# Fitting a helical minibinder to a GlcG/HbpS family protein

A methionine on a strand of the target marks this binding site. It begins a hydrophobic run of proline, valine and phenylalanine, with helices and acidic loops nearby. The target is a GlcG/HbpS family heme-binding protein from Pseudomonadota, possibly one domain of it, and the binder is an 86-residue minibinder.

Target sequence: MQFGLKLQEDSPMNIPYKIAADAIRHAHSQWLPDTEEPYTVTVLDAGRNMVAFAKLDEARLVSIEASAGKAYAAVSLESASDALLHLIVPGQPLYGLETSHTKPLVMFKGGMPVFVGGKIAGGVGVSGGPLDQDERIATVIANYIADHMATTIDSRT

Starting binder: SDFTPEDRDFFDRLMNDPNPDNFKAFIKRADSKPYPPEKREAREEAKRHAEEAFDNLMKALDTGDINESRLKKSKLRGQALAYLLL

Modelled complex:
Amino acid sequence: MQFGLKLQEDSPMNIPYKIAADAIRHAHSQWLPDTEEPYTVTVLDAGRNMVAFAKLDEARLVSIEASAGKAYAAVSLESASDALLHLIVPGQPLYGLETSHTKPLVMFKGGMPVFVGGKIAGGVGVSGGPLDQDERIATVIANYIADHMATTIDSRT
Amino acid sequence: SDFTPEDRDFFDRLMNDPNPDNFKAFIKRADSKPYPPEKREAREEAKRHAEEAFDNLMKALDTGDINESRLKKSKLRGQALAYLLL
Repeated sequence: MQFGLKLQEDSPMNIPYKIAADAIRHAHSQWLPDTEEPYTVTVLDAGRNMVAFAKLDEARLVSIEASAGKAYAAVSLESASDALLHLIVPGQPLYGLETSHTKPLVMFKGGMPVFVGGKIAGGVGVSGGPLDQDERIATVIANYIADHMATTIDSRT
Repeated sequence: SDFTPEDRDFFDRLMNDPNPDNFKAFIKRADSKPYPPEKREAREEAKRHAEEAFDNLMKALDTGDINESRLKKSKLRGQALAYLLL
């Protein structure tokens, strides 16, 4: 009989607050305040519930709802938030998709899904800088979360 | 269009191990699905986006940049699924 027989079968795929908070601090440690814009981060779980939030000082107010909307899009679409942008414009097959949910899907760069064991566990949204900055920071945070959740699952076996 | 168990198998194989053979098999599966004639242009565009997303992922994997590879994979996921279902 193998040690840890009850590994993954009923484990929730929720992002622990501590891992999300650590990911946010990790990305912040790489932020260059002299040359980069301040930003806002939203971390959602697989049910699109708030797990963690941080607004850097002087990040613009619009970034609050934009970061949440990008995370919401990433979880709902199970992809980078901008992956389907070309399909939601007038004349395209998914026109109107961004308003089909109870909350807006913000489908610009800066949203990243988090997968653990091939299943959606949540998503990260970043807004406030140039879109390439937002995307980079969201990617760092999402990958940190995925890596540390994968390590936690492995240590339980 | 419908998302069948076979569609899931090809899609999951691609996402779990993105390589040229799995991408070719996925594209062949998606190409074979019936679609309304009025969607032909949209499907051709979605195919081009999926091909570009796959090429971008391959380039990222060649560099060994893990963050970039996961970003490109997350974009491929959306593009490939869109093509499969249009």

All structures and outcomes here are computed, so each change in binding is a prediction rather than a measurement. Every candidate carries one or more replacements in the binder and is compared with the reference, the best design up to that point.

## 1. S74D

Binder S74, on helix 4, makes a backbone-to-backbone hydrogen bond with target A80 and rests against target A80, M112 and P113. With aspartate here, predicted binding is far weaker. No reliable complex emerges, probably because a carboxylate is costly to bury among nonpolar groups.

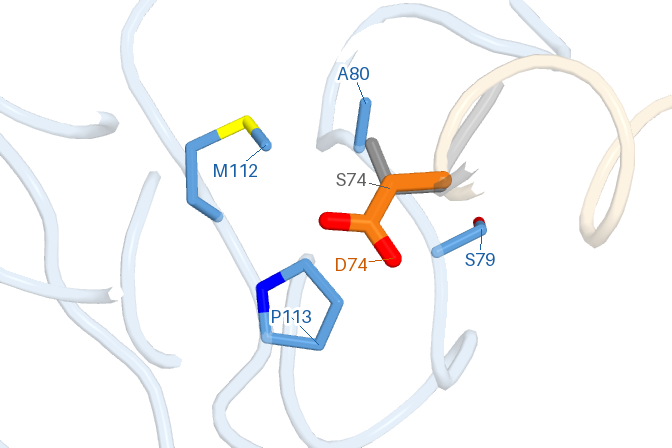
S74D beside target S79, A80, M112 and P113, with the old side chain gray, the new one orange and target residues blue. The close-ups each come from a single predicted structure, whose polar contacts are dashed; the text counts only contacts that most of the models share.

## 2. N67L, R70P and K75R

Binder N67 touches target T139 and hydrogen-bonds to N143, while binder R70 lies against N143 and pairs with target D147. Binder K75 contacts target A80 and forms salt bridges with D82 and E135, close to the like charge of K109.

This candidate ranks far worse and cannot be placed with confidence. Proline probably disrupts helix 4, though the other replacements may contribute.

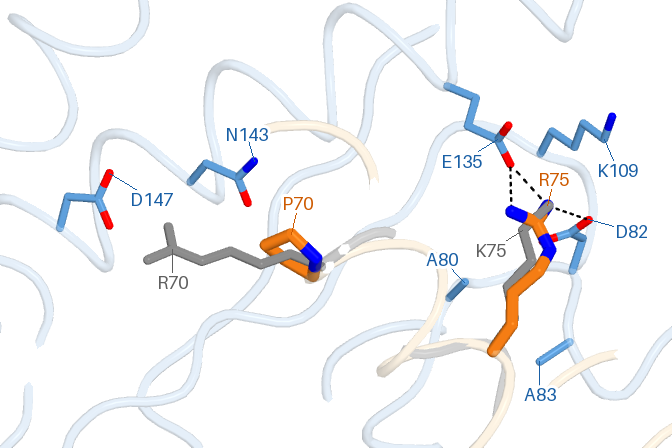
K75R and R70P among target A80, D82, K109, E135, N143 and D147.

## 3. H49R

Binder H49, on helix 3, leans against target H86. The replacement is predicted to impair binding. Arginine leans against the same histidine, so the contacts do not explain the loss.

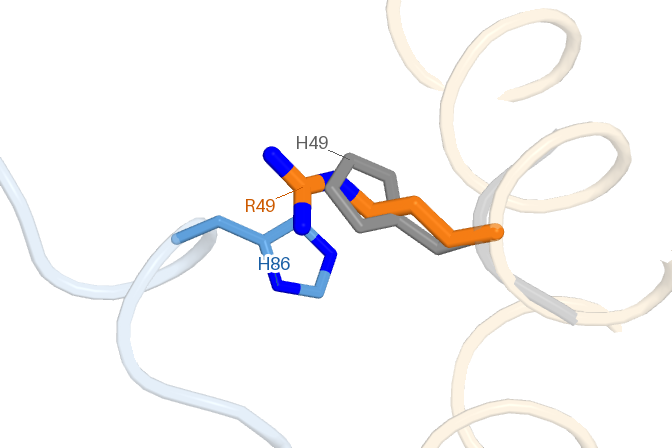
H49R next to target H86.

## 4. L71G

Binder L71, on helix 4, lies against target E135. The glycine candidate is expected to be a much weaker binder, and its bound position is uncertain. Glycine removes the side chain and tends to loosen helices, and either effect could be responsible.

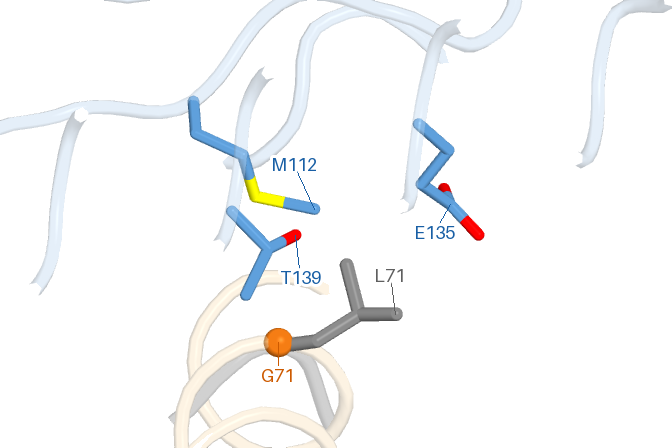
L71G with target M112, E135 and T139.

## 5. R70Y

Binder R70, which contacts target N143 and forms a salt bridge with D147, now changes alone. The candidate is predicted to bind more tightly and becomes the reference.

The tyrosine settles against target M112, A142, N143 and A146 and hydrogen-bonds to the backbone of P113 and F115. Binder N67 also gains contact with target V140, and binder L71 with target M112. Tyrosine likely suits this spot because its ring covers nonpolar surface between helix and strand while its hydroxyl satisfies backbone groups. That appears to outweigh the lost salt bridge.

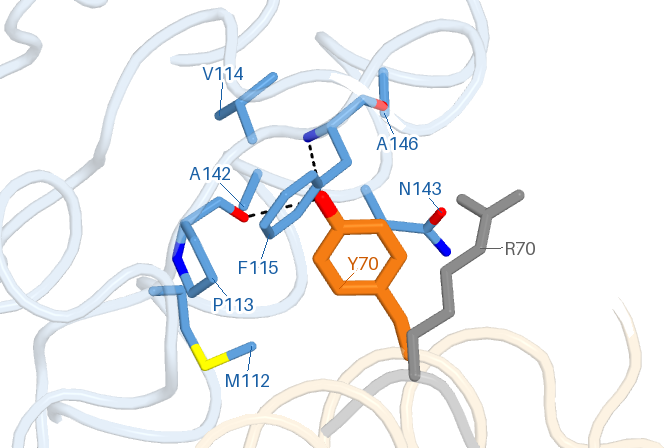
R70Y among target M112, P113, F115, A142, N143 and A146.

## 6. F11M, K75M and R77K

Binder F11, on helix 1, has no lasting target contact. On helix 4, K75 pairs with target D82 and E135, and R77 lies against target F115.

Predicted binding is much weaker, with no dependable bound arrangement. Methionine cannot form the salt bridges of K75, a plausible cause that this combination does not isolate.

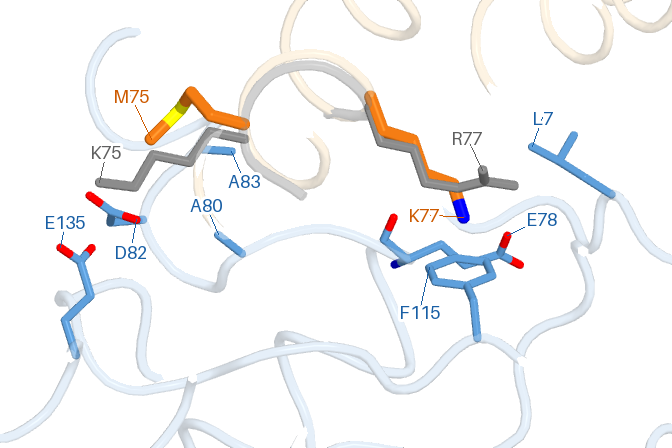
K75M and R77K overlaid on the reference pose, near target E78, D82, F115 and E135.

## 7. F3M, Y70H and G78L

Binder F3 sits in a loop with no steady target partner. Binder Y70 spans the target's strand and helix, and G78, on helix 4, only grazes target S79, A83 and L84.

The candidate ranks far worse and yields no trustworthy complex. Histidine may be too short for tyrosine's hydrogen bonds, and leucine may crowd a place where glycine allows close approach.

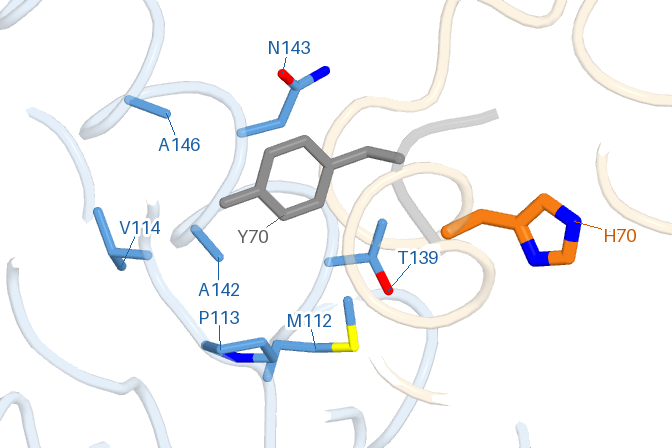
Y70H overlaid on the reference pose, with target M112, P113, A142, N143 and A146.

## 8. E45D, R77K and Q79E

Binder E45, on helix 3, brushes target H86 and Q92. Binder R77 rests on target F115, and binder Q79 hydrogen-bonds to the backbone of target A83. Together, the replacements are predicted to impair binding greatly.

Binder D45 and E79 both hydrogen-bond to target H86, and binder K77 pairs with target E78 while still touching F115. However, the bond to A83 disappears, as does the packing of binder S74 against target A80. Glutamate lacks glutamine's hydrogen-bond donor, which may matter, but the contacts do not clearly explain so large a loss. New polar contacts need not mean a better design.

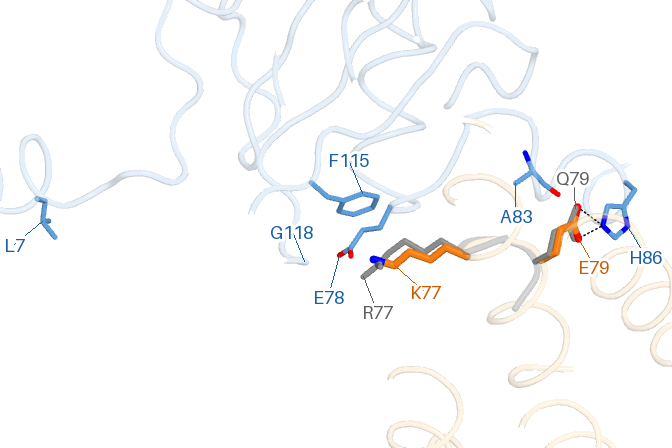
R77K and Q79E with target E78, A83, H86 and F115.

## 9. H49R, I66K and S74A

Binder H49 touches target H86, and the backbone of binder I66 hydrogen-bonds to target N143. Binder S74 sits against target A80, M112 and P113. This candidate is expected to be a stronger binder, and all three replacements join Y70 in the reference.

R49 adds a hydrogen bond to H86, K66 only skims N143, and A74 keeps the serine's contacts, including the backbone bond. Binder K75 is also no longer close to the like charge of target K109.

Alanine plausibly suits the nonpolar surroundings better than a hydroxyl does, which agrees with the aspartate result. H49R alone ranks worse in the starting design, so its role here is unclear, and no single replacement can take the credit.

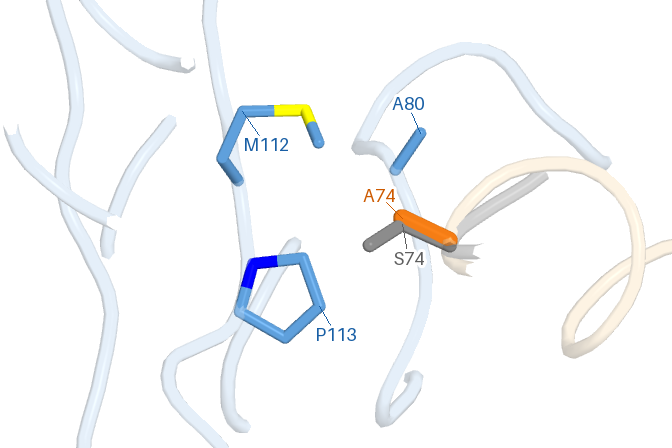
S74A against target A80, M112 and P113.

## 10. E68L

Binder E68 lies on helix 4 but makes no persistent target contact. Predicted binding is essentially unchanged, and the reference stays. Leucine finds no partner either, which probably explains the indifference.

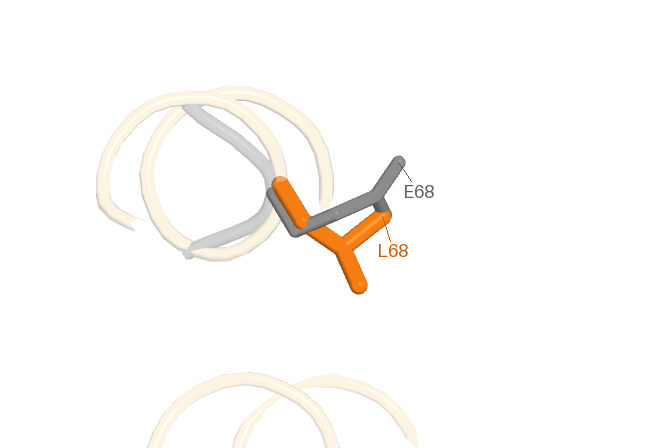
E68L, with no target residue near enough to draw.

## 11. N67Q, Y70H and G78A

Binder N67 touches target V140 and hydrogen-bonds to N143. Binder Y70 bonds to the target's strand backbone, and binder G78 lightly meets target S79, A83 and L84.

The candidate is predicted to bind far more weakly, and its placement is unreliable. As in candidate 7, losing tyrosine is a likely cause. Both candidates also add a side chain at position 78, however, so the two effects cannot be separated.

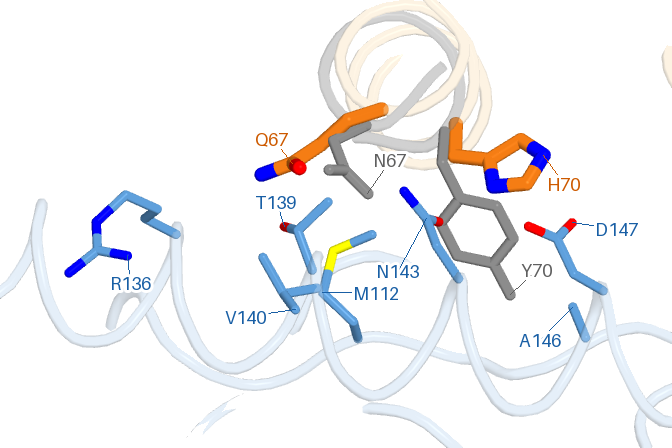
Y70H and N67Q near target M112, T139, V140, N143 and A146.

## 12. N67D, Q79A and L84F

On helix 4, binder N67 meets target V140 and N143, Q79 bonds to the backbone of target A83, and L84 has no regular target contact. The candidate ranks about level with the reference and is not kept.

D67 preserves the asparagine's contacts, while A79 and F84 have no steady partners. Binder L71 gains target T139, and binder R49 loses its hydrogen bond to target H86. The Q79 bond thus looks dispensable, unless gains and losses cancel.

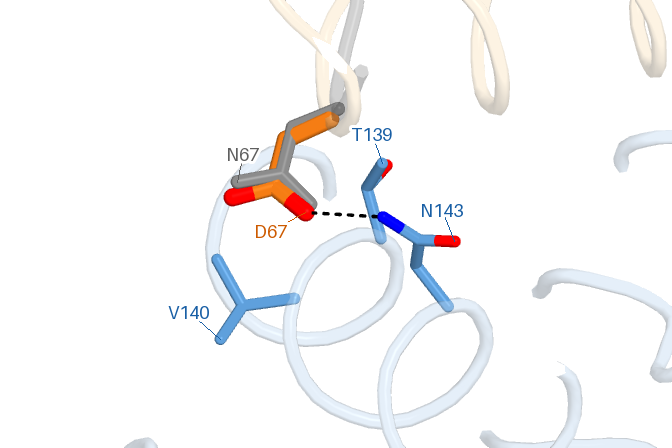
N67D beside target T139, V140 and N143.

## 13. R40K

Binder R40, on helix 3, does not consistently touch the target. Lysine leaves predicted binding about the same and is not adopted. It keeps the charge and likewise makes no lasting contact, so the interface probably changes little.

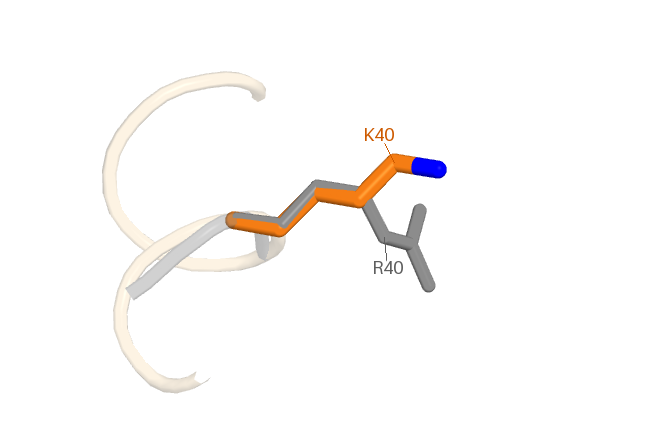
R40K, with no target residue within drawing range.

## 14. K66E, R77E and L81Q

Binder K66 and L81 make glancing contact with target N143 and L77, respectively. Binder R77 lies against target E78 and F115 and forms a salt bridge with E78.

This candidate is expected to be a far weaker binder, and no convincing complex results. Glutamate at 77 would turn attraction to E78 into repulsion, a likely cause, although the other replacements may add to it.

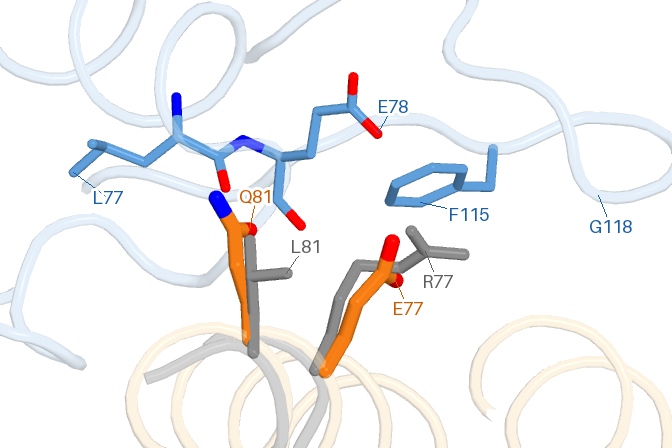
R77E and L81Q overlaid on the reference pose, with target L77, E78, F115 and G118.

## 15. R8E, T63S and N67D

Binder R8, on helix 1, and T63, on helix 3, lack steady target contacts, whereas binder N67 engages target V140 and N143. Predicted binding is about the same, so the reference stands.

Aspartate again keeps both contacts, binder L71 again reaches target T139, and E8 and S63 gain no partners. Position 67 seems to accept either a short amide or a short acid.

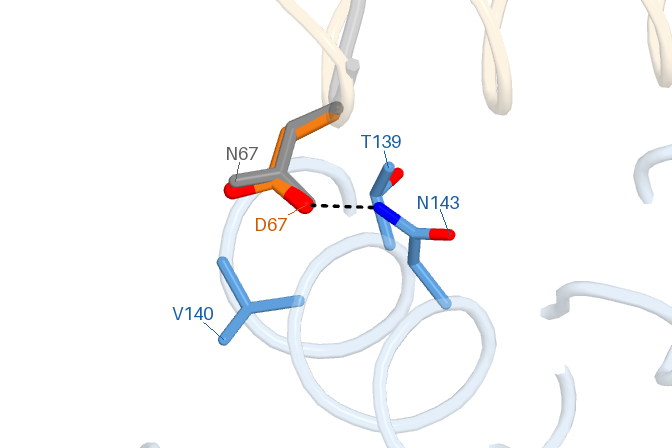
N67D with target T139, V140 and N143.

## What this target wants from a binder

The best design is candidate 9, which carries H49R, I66K, R70Y and S74A. It ranks far better than the start, and its interface is predicted with confidence.

Final binder: SDFTPEDRDFFDRLMNDPNPDNFKAFIKRADSKPYPPEKREAREEAKRRAEEAFDNLMKALDTGDKNESYLKKAKLRGQALAYLLL

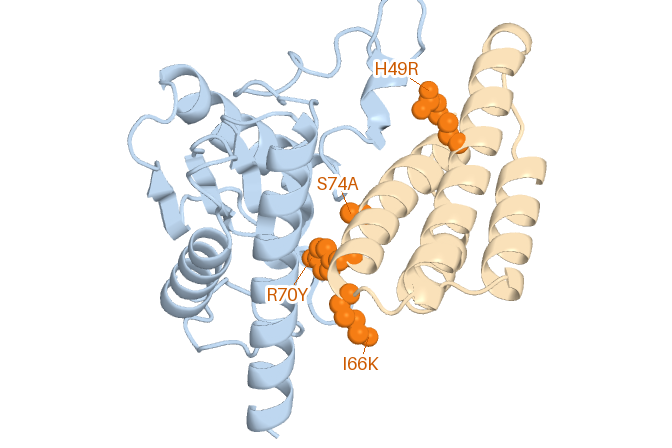
The whole final complex, with the target pale blue, the binder pale orange and side chains that differ from the start as orange spheres.

The predictions favor an interface carried by binder helix 4. The clearest preference is for tyrosine at 70, with its ring against target M112 and the neighboring helix and its hydroxyl at the strand backbone. Leucine at 71 is strongly favored over glycine, and position 74 suits a small, uncharged residue such as alanine.

Evidence from combined replacements is less direct. It favors positive side chains facing the target's acids, with binder K75 toward target D82 and E135 and binder R77 toward target E78, and it supports keeping glycine at 78. Position 67 accepts asparagine or aspartate, while positions 40 and 68 tolerate the replacements tried.

The predictions argue against an acid at 74 and glycine at 71. Less certainly, they also disfavor proline or histidine at 70, loss of positive charge at 75 or 77, and added bulk at 78.